# Minibinder mutants at the surface of TsaE

The target is TsaE from Dyadobacter, the ATPase subunit (type 1) of the tRNA (adenosine(37)-N6)-threonylcarbamoyltransferase complex.

Target sequence: MNEISAIFRFKELSELDSISTELLRIGKDVPVWLFNGNMGAGKTTLIKSICKQLGIKSLVQSPTFALVNEYLSESRQIIYHFDFYRIRHETEALDMGVEEYFDSGNHCFVEWPEKIQSLWPSHYLNLTLNLGDEGERILEVTEIGKHQED

Starting binder sequence: QEVNLGEILKETIRILGRKGIENLRKFAFEHDGFIVEVRLEPAPLRPGNIRIVLKISDPDGVEYARFIISPSYLKRIAAEL

This is the structural model for those sequences.
Amino acid sequence: MNEISAIFRFKELSELDSISTELLRIGKDVPVWLFNGNMGAGKTTLIKSICKQLGIKSLVQSPTFALVNEYLSESRQIIYHFDFYRIRHETEALDMGVEEYFDSGNHCFVEWPEKIQSLWPSHYLNLTLNLGDEGERILEVTEIGKHQED
Amino acid sequence: QEVNLGEILKETIRILGRKGIENLRKFAFEHDGFIVEVRLEPAPLRPGNIRIVLKISDPDGVEYARFIISPSYLKRIAAEL
Repeated sequence: MNEISAIFRFKELSELDSISTELLRIGKDVPVWLFNGNMGAGKTTLIKSICKQLGIKSLVQSPTFALVNEYLSESRQIIYHFDFYRIRHETEALDMGVEEYFDSGNHCFVEWPEKIQSLWPSHYLNLTLNLGDEGERILEVTEIGKHQED
Repeated sequence: QEVNLGEILKETIRILGRKGIENLRKFAFEHDGFIVEVRLEPAPLRPGNIRIVLKISDPDGVEYARFIISPSYLKRIAAEL
């Protein structure tokens, strides 16, 4: 059963640190996070904030022409950041073995996940980031698949 | 200083084309002061397929970034660069 786990409304980037801390609490046992939202909704900015809370000191940016950026936190956690915006076919992700990353137990932050919908794991955190009518951001968070096991 | 991933990918393709992907497991080059190490790894869930890992370090050897890409995707986006 899928339930909305949280809804955040915010206007200022300064609010992202606390939101990111709460997201890490909500998703602490969910490796794969799917970031939905239109271009410019703030997905990469949110991912930067989450990575900051994880202790990543390296440059965090959208992968651009790469499919996956790999980050290493100060605590030696591996984080994978995916951007599928430029792929034309799921085979481009399949060819590199993207399922291995989703099954790794490491955090996988996925931008443009609809490009690889057939490859989604059964258990993931679904994040939808939209602009509201007054310029605020609305972030809806849903854990998918939590209750599939006995 | 900013990493130009497009130019790094062009150089990666040029080296792979010169030597052939099956003849290299890893190589390295320098671009704009960064050291780029490229490793070709098997894609275990896709037998016979490989993935390309690029590790980019600053001049002091500190890792700046790490990118992963497939050969088919690399070939396609290089044509768009």

None of these binders has been made or tested; all structures and binding effects are predictions.

## Strand 4, helix 2 and the loops

Problem: Is F67V+Y73S+L81Q bad news for predicted binding?

Solution: Yes, it suffers greatly. In the starting binder, Phe67 on strand 4 rests against target Ala66 and Asn69. Tyr73 on helix 2 lies among target Phe65, Ala66, Leu67, Arg86, Ile87 and Glu92, and loop residue Leu81 meets target Phe65. The mutant cannot be placed reliably, but losing two rings and a leucine probably removes too much nonpolar contact.

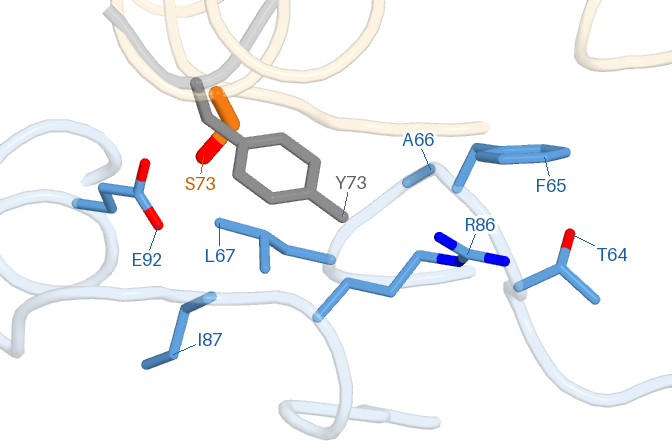
Y73S near target Phe65, Leu67 and Glu92, with the old side chain gray, the new one orange and target residues blue. In every panel, a dashed line is a polar contact in that particular model; the text follows the consensus of the predictions, so the two can differ.

Problem: Should R39K+R46G+Y73S be considered a gain-of-binding mutant?

Solution: No, it is predicted to lose binding. Arg39 on strand 2 has no stable target contact, whereas loop residue Arg46 touches target Leu94 and pairs with target Glu99. The new pose is uncertain, but glycine cannot form that salt bridge, and serine is too small to stand in for Tyr73.

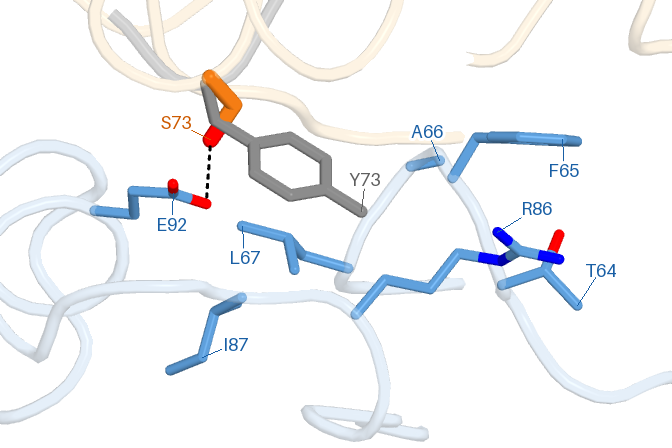
Y73S with target Phe65, Leu67, Ile87 and Glu92.

Problem: True or false: L5M+N49H+R66L and the current lead are predicted to bind about equally?

Solution: False; the mutant does worse. Leu5 on helix 1 contacts target Phe65 and Ala66, and loop residue Asn49 grazes target Asp95. Arg66 on strand 4 holds target Glu70 through both backbone and charge. No dependable pose emerges; leucine's lack of charge is one possible cause. The starting design remains the current lead.

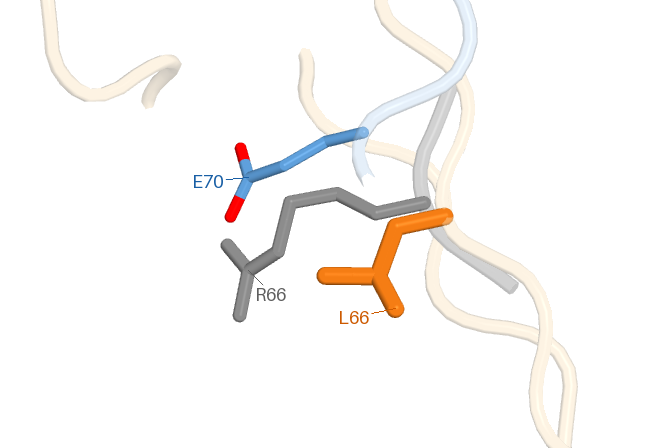
R66L beside target Glu70.

## Strand 2, helix 1 and their surroundings

Problem: For predicted binding, is V38T an upgrade or a downgrade?

Solution: An upgrade, and it becomes the current lead. Neither valine nor the similarly shaped, more polar threonine keeps steady contact with the target from this strand 2 position. Elsewhere, binder Val3 and Leu5 gain contact with target Leu59, Leu5 reaches target Gln61, and binder Ser70 leaves target Asp95. The effect seems indirect.

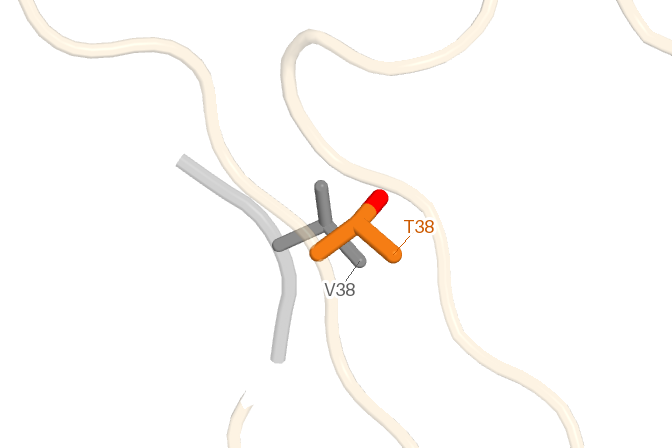
V38T, with no target residue close enough to draw.

Problem: Identify the impact of L9Q+R46G+L74F on predicted binding strength.

Solution: It decreases. On helix 1, Gln9 trades leucine's packing against target Phe65 and Ala66 for hydrogen bonds to their backbone and to target Thr64. Position 74 on helix 2 has no steady contact either way. Gly46 loses arginine's hold on target Leu94 and Glu99, and binder Arg51 loses target Met96, Glu100 and Tyr101. These losses may outweigh the new bonds.

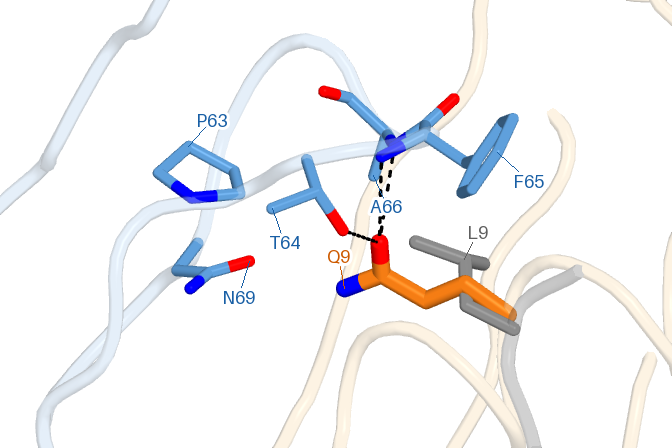
L9Q with target Thr64, Phe65 and Ala66.

Problem: Would L9Q+Y64H+S72P hurt how the binder sticks?

Solution: No, it is predicted to help, and all three replacements join the current lead. Gln9 both touches target Phe65 and hydrogen-bonds to its backbone. His64 on strand 4, like tyrosine, only brushes target Ser58 and Leu59. Pro72 gives up serine's hydrogen bond to target Asp95, though proline often suits the start of a helix. Since L9Q also appears in the previous, weaker mutant, it cannot take the credit alone.

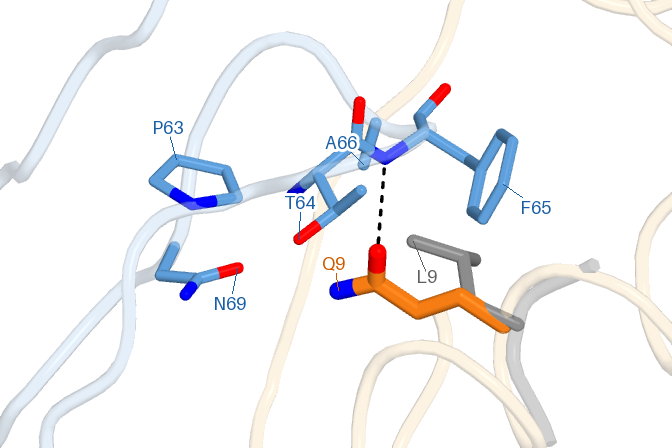
L9Q with target Phe65, Ala66 and Asn69.

## The two helices and adjoining residues

Problem: Does K10A+E80R+L81H spell trouble for predicted binding?

Solution: Yes, serious trouble. Ala10 on helix 1 keeps lysine's contact with target Phe65, but His81 loses leucine's. On helix 2, Glu80 pairs with target Arg88; Arg80 instead puts like charges together, which may cost more than its new salt bridge to target Glu92 returns.

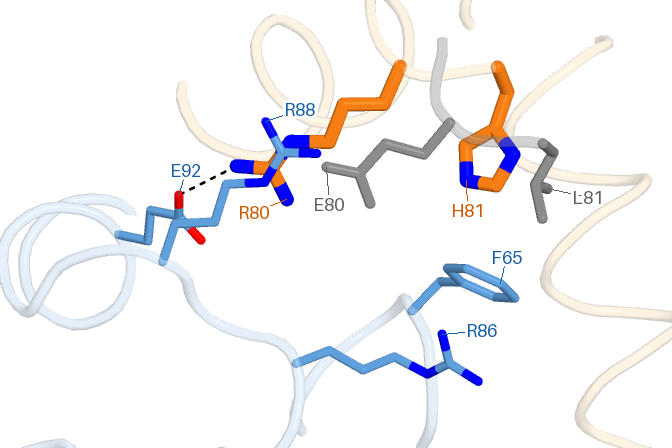
E80R and L81H with target Phe65, Arg88 and Glu92.

Problem: Does L45R+I69P+Y73M count as a gain-of-binding mutant?

Solution: No, predicted binding falls sharply. Loop residue Leu45 lies against target Glu99 and Glu100, Ile69 on strand 4 skims target Phe65 and Ala66, and Tyr73 contacts target Leu67, Ile87 and Glu92. The mutant's placement is unresolved. Proline lacks a backbone NH and may distort the strand, while methionine lacks tyrosine's flat ring.

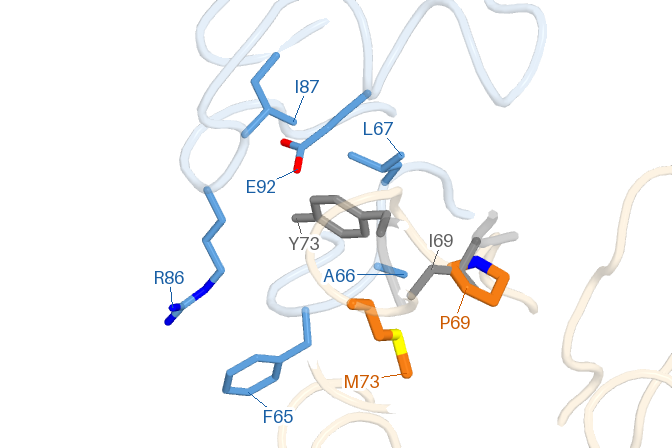
Y73M and I69P, laid onto the earlier design's pose, with target Phe65, Ala66, Leu67 and Glu92.

Problem: True or false: T12V+K19E+G61Q about matches the current lead in predicted binding?

Solution: False; it does far better and becomes the current lead. Positions 12 and 19 on helix 1 and 61 on strand 4 make no lasting target contact before or after. Binder Leu45 now meets target Tyr80 and Tyr101, and Arg46 bonds to the backbone of target Asp95, while Gln9 leaves target Phe65. The fold may shift subtly, but the contacts do not reveal which replacement matters.

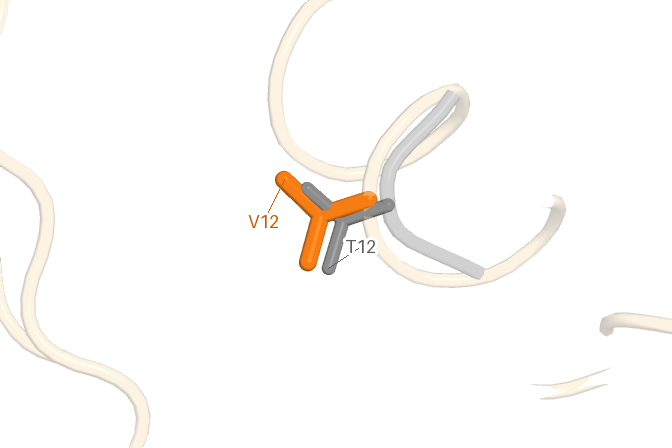
T12V, with no target residue near enough to show.

Problem: Is E2D+L5I+E80H a step up or down in predicted binding?

Solution: A large step down. Near the N-terminus, Asp2 loses glutamate's faint contact with target Lys48 and Gln61. Ile5 still touches target Gln61 but loses the backbone bond to it and the contact with target Leu59. His80 hydrogen-bonds to target Arg88, probably a weak substitute for glutamate's salt bridge.

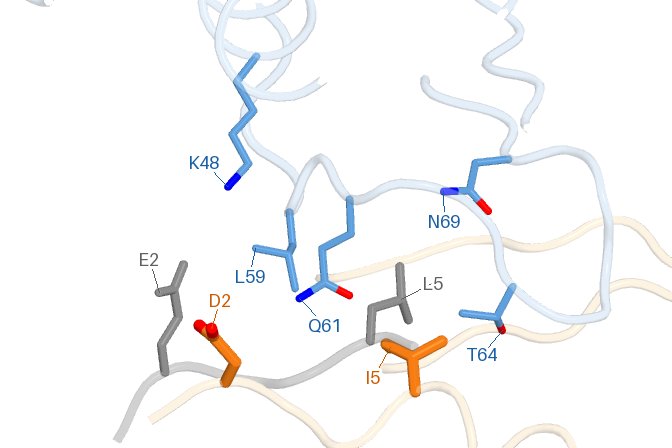
L5I and E2D with target Lys48, Leu59 and Gln61.

## The loops and the strand 4 edge

Problem: What does R46K+S70P+L81A do to predicted binding strength?

Solution: It is essentially unaffected, and the current lead stays. Lys46 remains against target Gly97 and Glu100, without arginine's salt bridge or its bonds to the backbone of target Leu94 and Asp95. Pro70, in the loop after strand 4, keeps serine's contact with target Met96 and adds target Leu67. Ala81 no longer reaches target Phe65. Gains and losses may cancel.

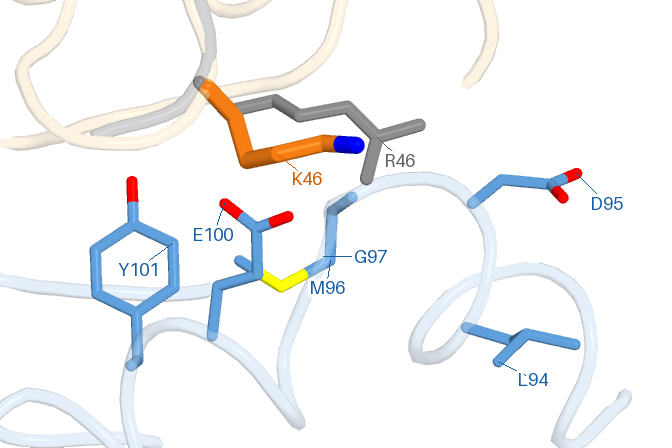
R46K with target Leu94, Asp95, Gly97 and Glu100.

Problem: Would K10I+I68W+E80K weaken the binder's grip?

Solution: Yes, it is predicted to. Ile10 still touches target Phe65. On strand 4, Ile68 fits against target Val68, Met96 and Tyr101. Trp68 keeps the backbone pairing with Val68 and the Tyr101 contact, but its larger side chain trades the other packing for target Glu70 and Tyr80. Lys80 forfeits the salt bridge to target Arg88. Either change could account for the decline.

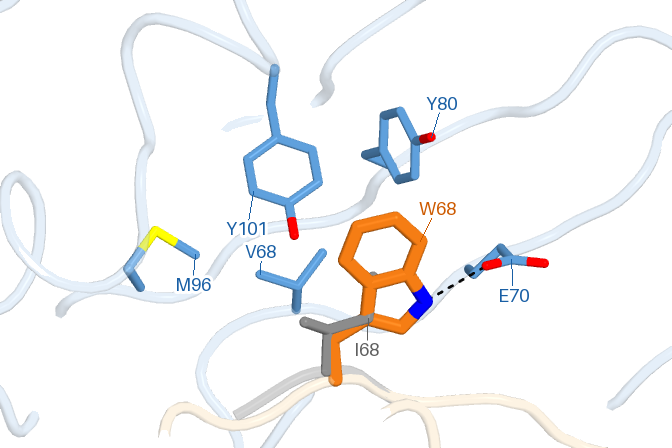
I68W with target Val68, Glu70, Tyr80, Met96 and Tyr101.

Problem: Is F67Y+Y73R+E80D bad news for predicted binding?

Solution: Yes, very bad. Tyr67 keeps phenylalanine's contacts and adds target Pro63. Arg73 stays against target Leu67, pairs with target Glu92 and bonds to the backbone of target Phe65. Asp80 preserves the salt bridge to target Arg88. These contacts do not explain the drop, though placing a charge against nonpolar Leu67 may be costly.

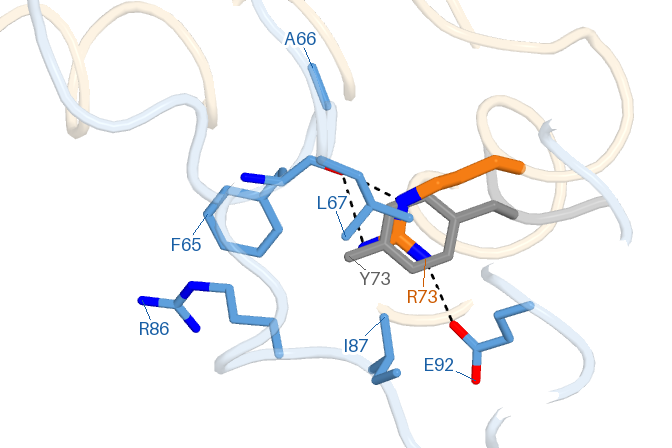
Y73R with target Phe65, Leu67 and Glu92.

Problem: Should L5S+I68K+L81M be expected to gain binding?

Solution: No, it is predicted to lose a great deal. Ser5 only skims target Gln61 and leaves target Leu59. Lys68 gains a salt bridge to target Glu70 but loses target Met96, while Met81 keeps contact with target Phe65. The new ion pair apparently cannot make up for the lost nonpolar packing.

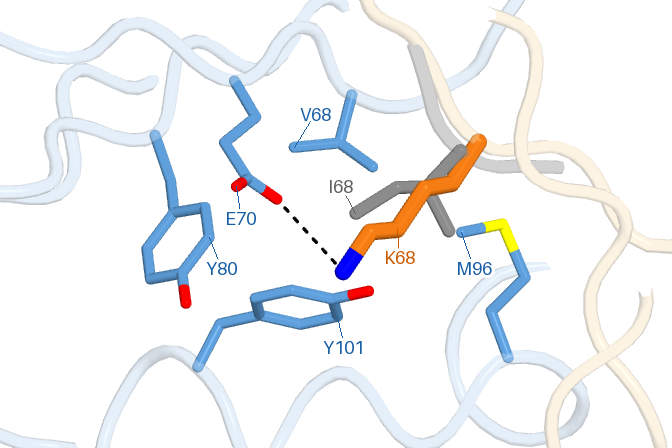
I68K with target Val68, Glu70, Met96 and Tyr101.

## Helix 1, helix 2 and strand 4

Problem: True or false: L5Y+L45I+R76Q and the current lead have similar predicted binding?

Solution: False; the mutant is much worse, with no trustworthy pose. In the current lead, Leu5 contacts target Leu59 and Gln61, and Leu45 contacts target Tyr80 and Tyr101. Arg76 on helix 2 pairs with target Glu92 and bonds to the backbone of target Arg86. Glutamine cannot keep that charge pair, and both leucine sites may be sensitive to shape.

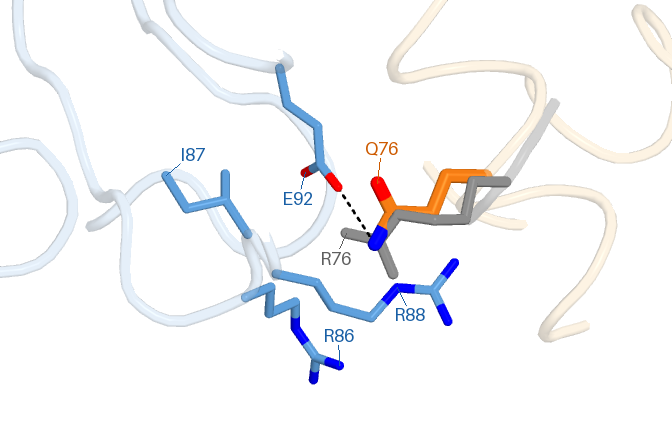
R76Q with target Arg86, Arg88 and Glu92.

Problem: Is F67N a predicted upgrade or downgrade?

Solution: A large downgrade. Phe67 lays its ring against target Ala66 and Asn69, and with asparagine there the complex cannot be modelled reliably. This lone replacement shows that the position matters, probably because the ring supports the interface, the binder's own core, or both.

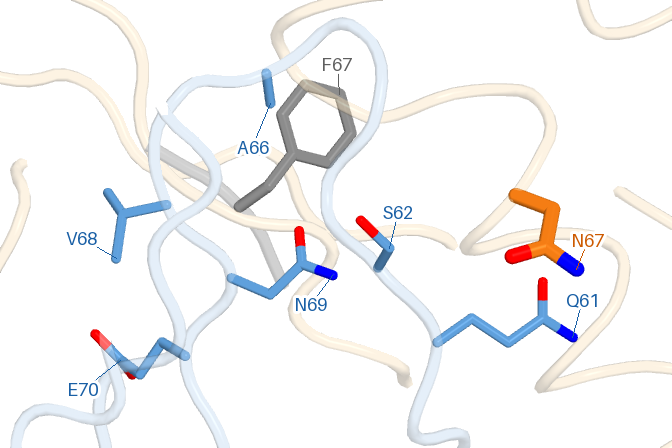
F67N, laid onto the earlier design's pose, with target Ala66 and Asn69.

Problem: How does L5F+L45I+R76K affect predicted binding strength?

Solution: It decreases steeply. Phe5 keeps target Leu59 and the backbone bond to target Gln61, but no longer packs against the latter. Ile45 moves from target Tyr80 and Tyr101 to Glu100 and Ser104. Lys76 pairs with target Asp95 instead of Glu92 and loses the bond to target Arg86. Similar chemistry seems insufficient when shape and reach change.

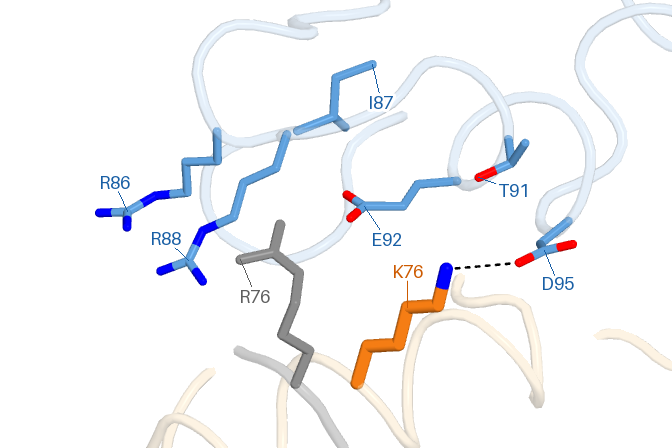
R76K with target Arg86, Glu92 and Asp95.

Problem: Would L5R+R46I+I68Y hurt binding?

Solution: Yes, it is predicted to hurt badly, and the pose is uncertain. Arg5 would bring charge to target Leu59. Ile46 cannot reproduce arginine's side-chain hydrogen bonding or its salt bridge to target Glu100. Tyr68 may fit poorly where isoleucine meets target Val68, Met96 and Tyr101.

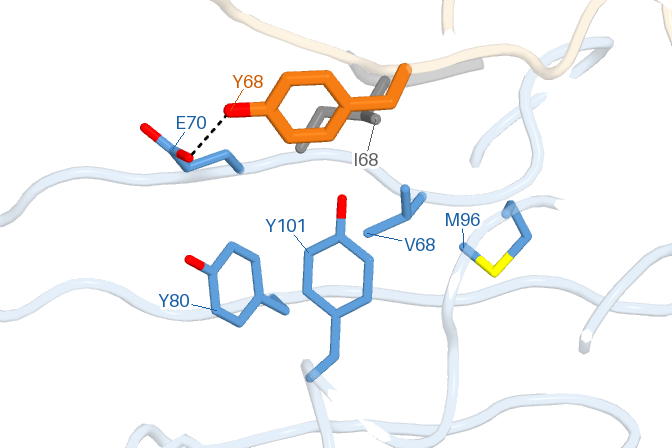
I68Y with target Val68, Met96 and Tyr101.

Problem: Is E63K bad news for predicted binding?

Solution: No, it is neutral news, and the current lead stays. Glu63 on strand 4 only grazes target Leu59, and lysine makes no steady contact, so reversing the charge probably has little to disturb.

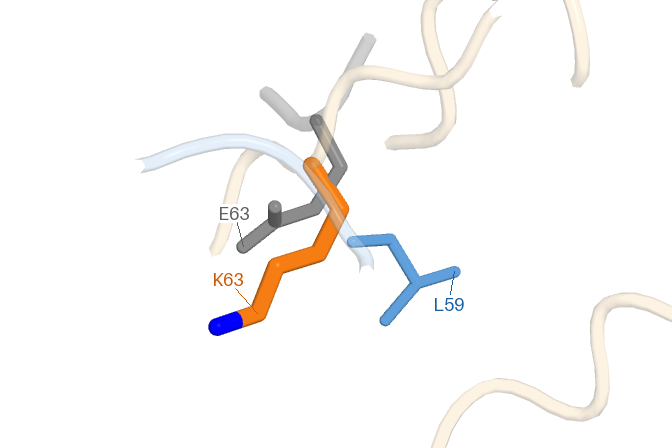
E63K near target Leu59.

## The interface as a whole

The best design carries V38T, L9Q+Y64H+S72P and T12V+K19E+G61Q. It has a confidently modelled interface and is predicted to bind far better than the start.

Final sequence: QEVNLGEIQKEVIRILGREGIENLRKFAFEHDGFIVETRLEPAPLRPGNIRIVLKISDPDQVEHARFIISPPYLKRIAAEL

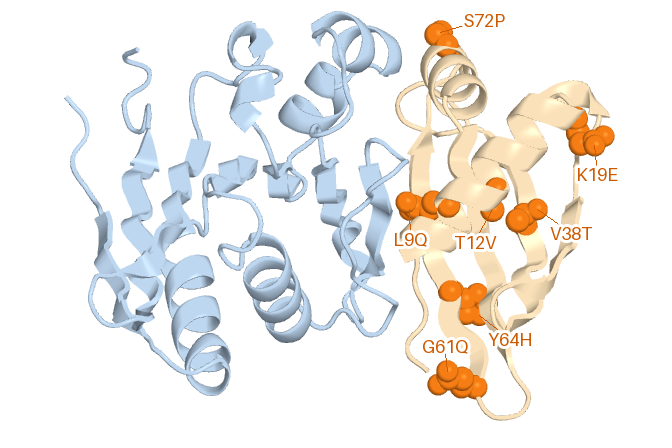
The final complex, with the target pale blue, the binder pale orange and side chains that differ from the start as orange spheres.

The predictions favor a strand whose backbone pairs with target Val68 and Glu70 through binder Ile68 and Arg66. Ile68 supplies a compact nonpolar side chain for target Val68, Met96 and Tyr101, and Phe67 a ring for target Ala66 and Asn69. Around them, the favored residues are Leu5 against target Leu59 and Gln61, Leu45 against target Tyr80 and Tyr101, and aromatic Tyr73 against target Leu67.

They also favor complementary charges: binder Arg76 with target Glu92, binder Glu80 with target Arg88, and a basic residue at binder position 46 near target Glu100.

They disfavor asparagine at binder position 67, the clearest single result. Proline at 69, positive charge at 80, loss of charge at 46, and replacements at 5, 45, 68, 73 or 76 also accompany weaker predicted binding, although only in combinations that leave individual blame uncertain. The predicted gains come from keeping these anchors and changing residues at the rim of the interface or away from it.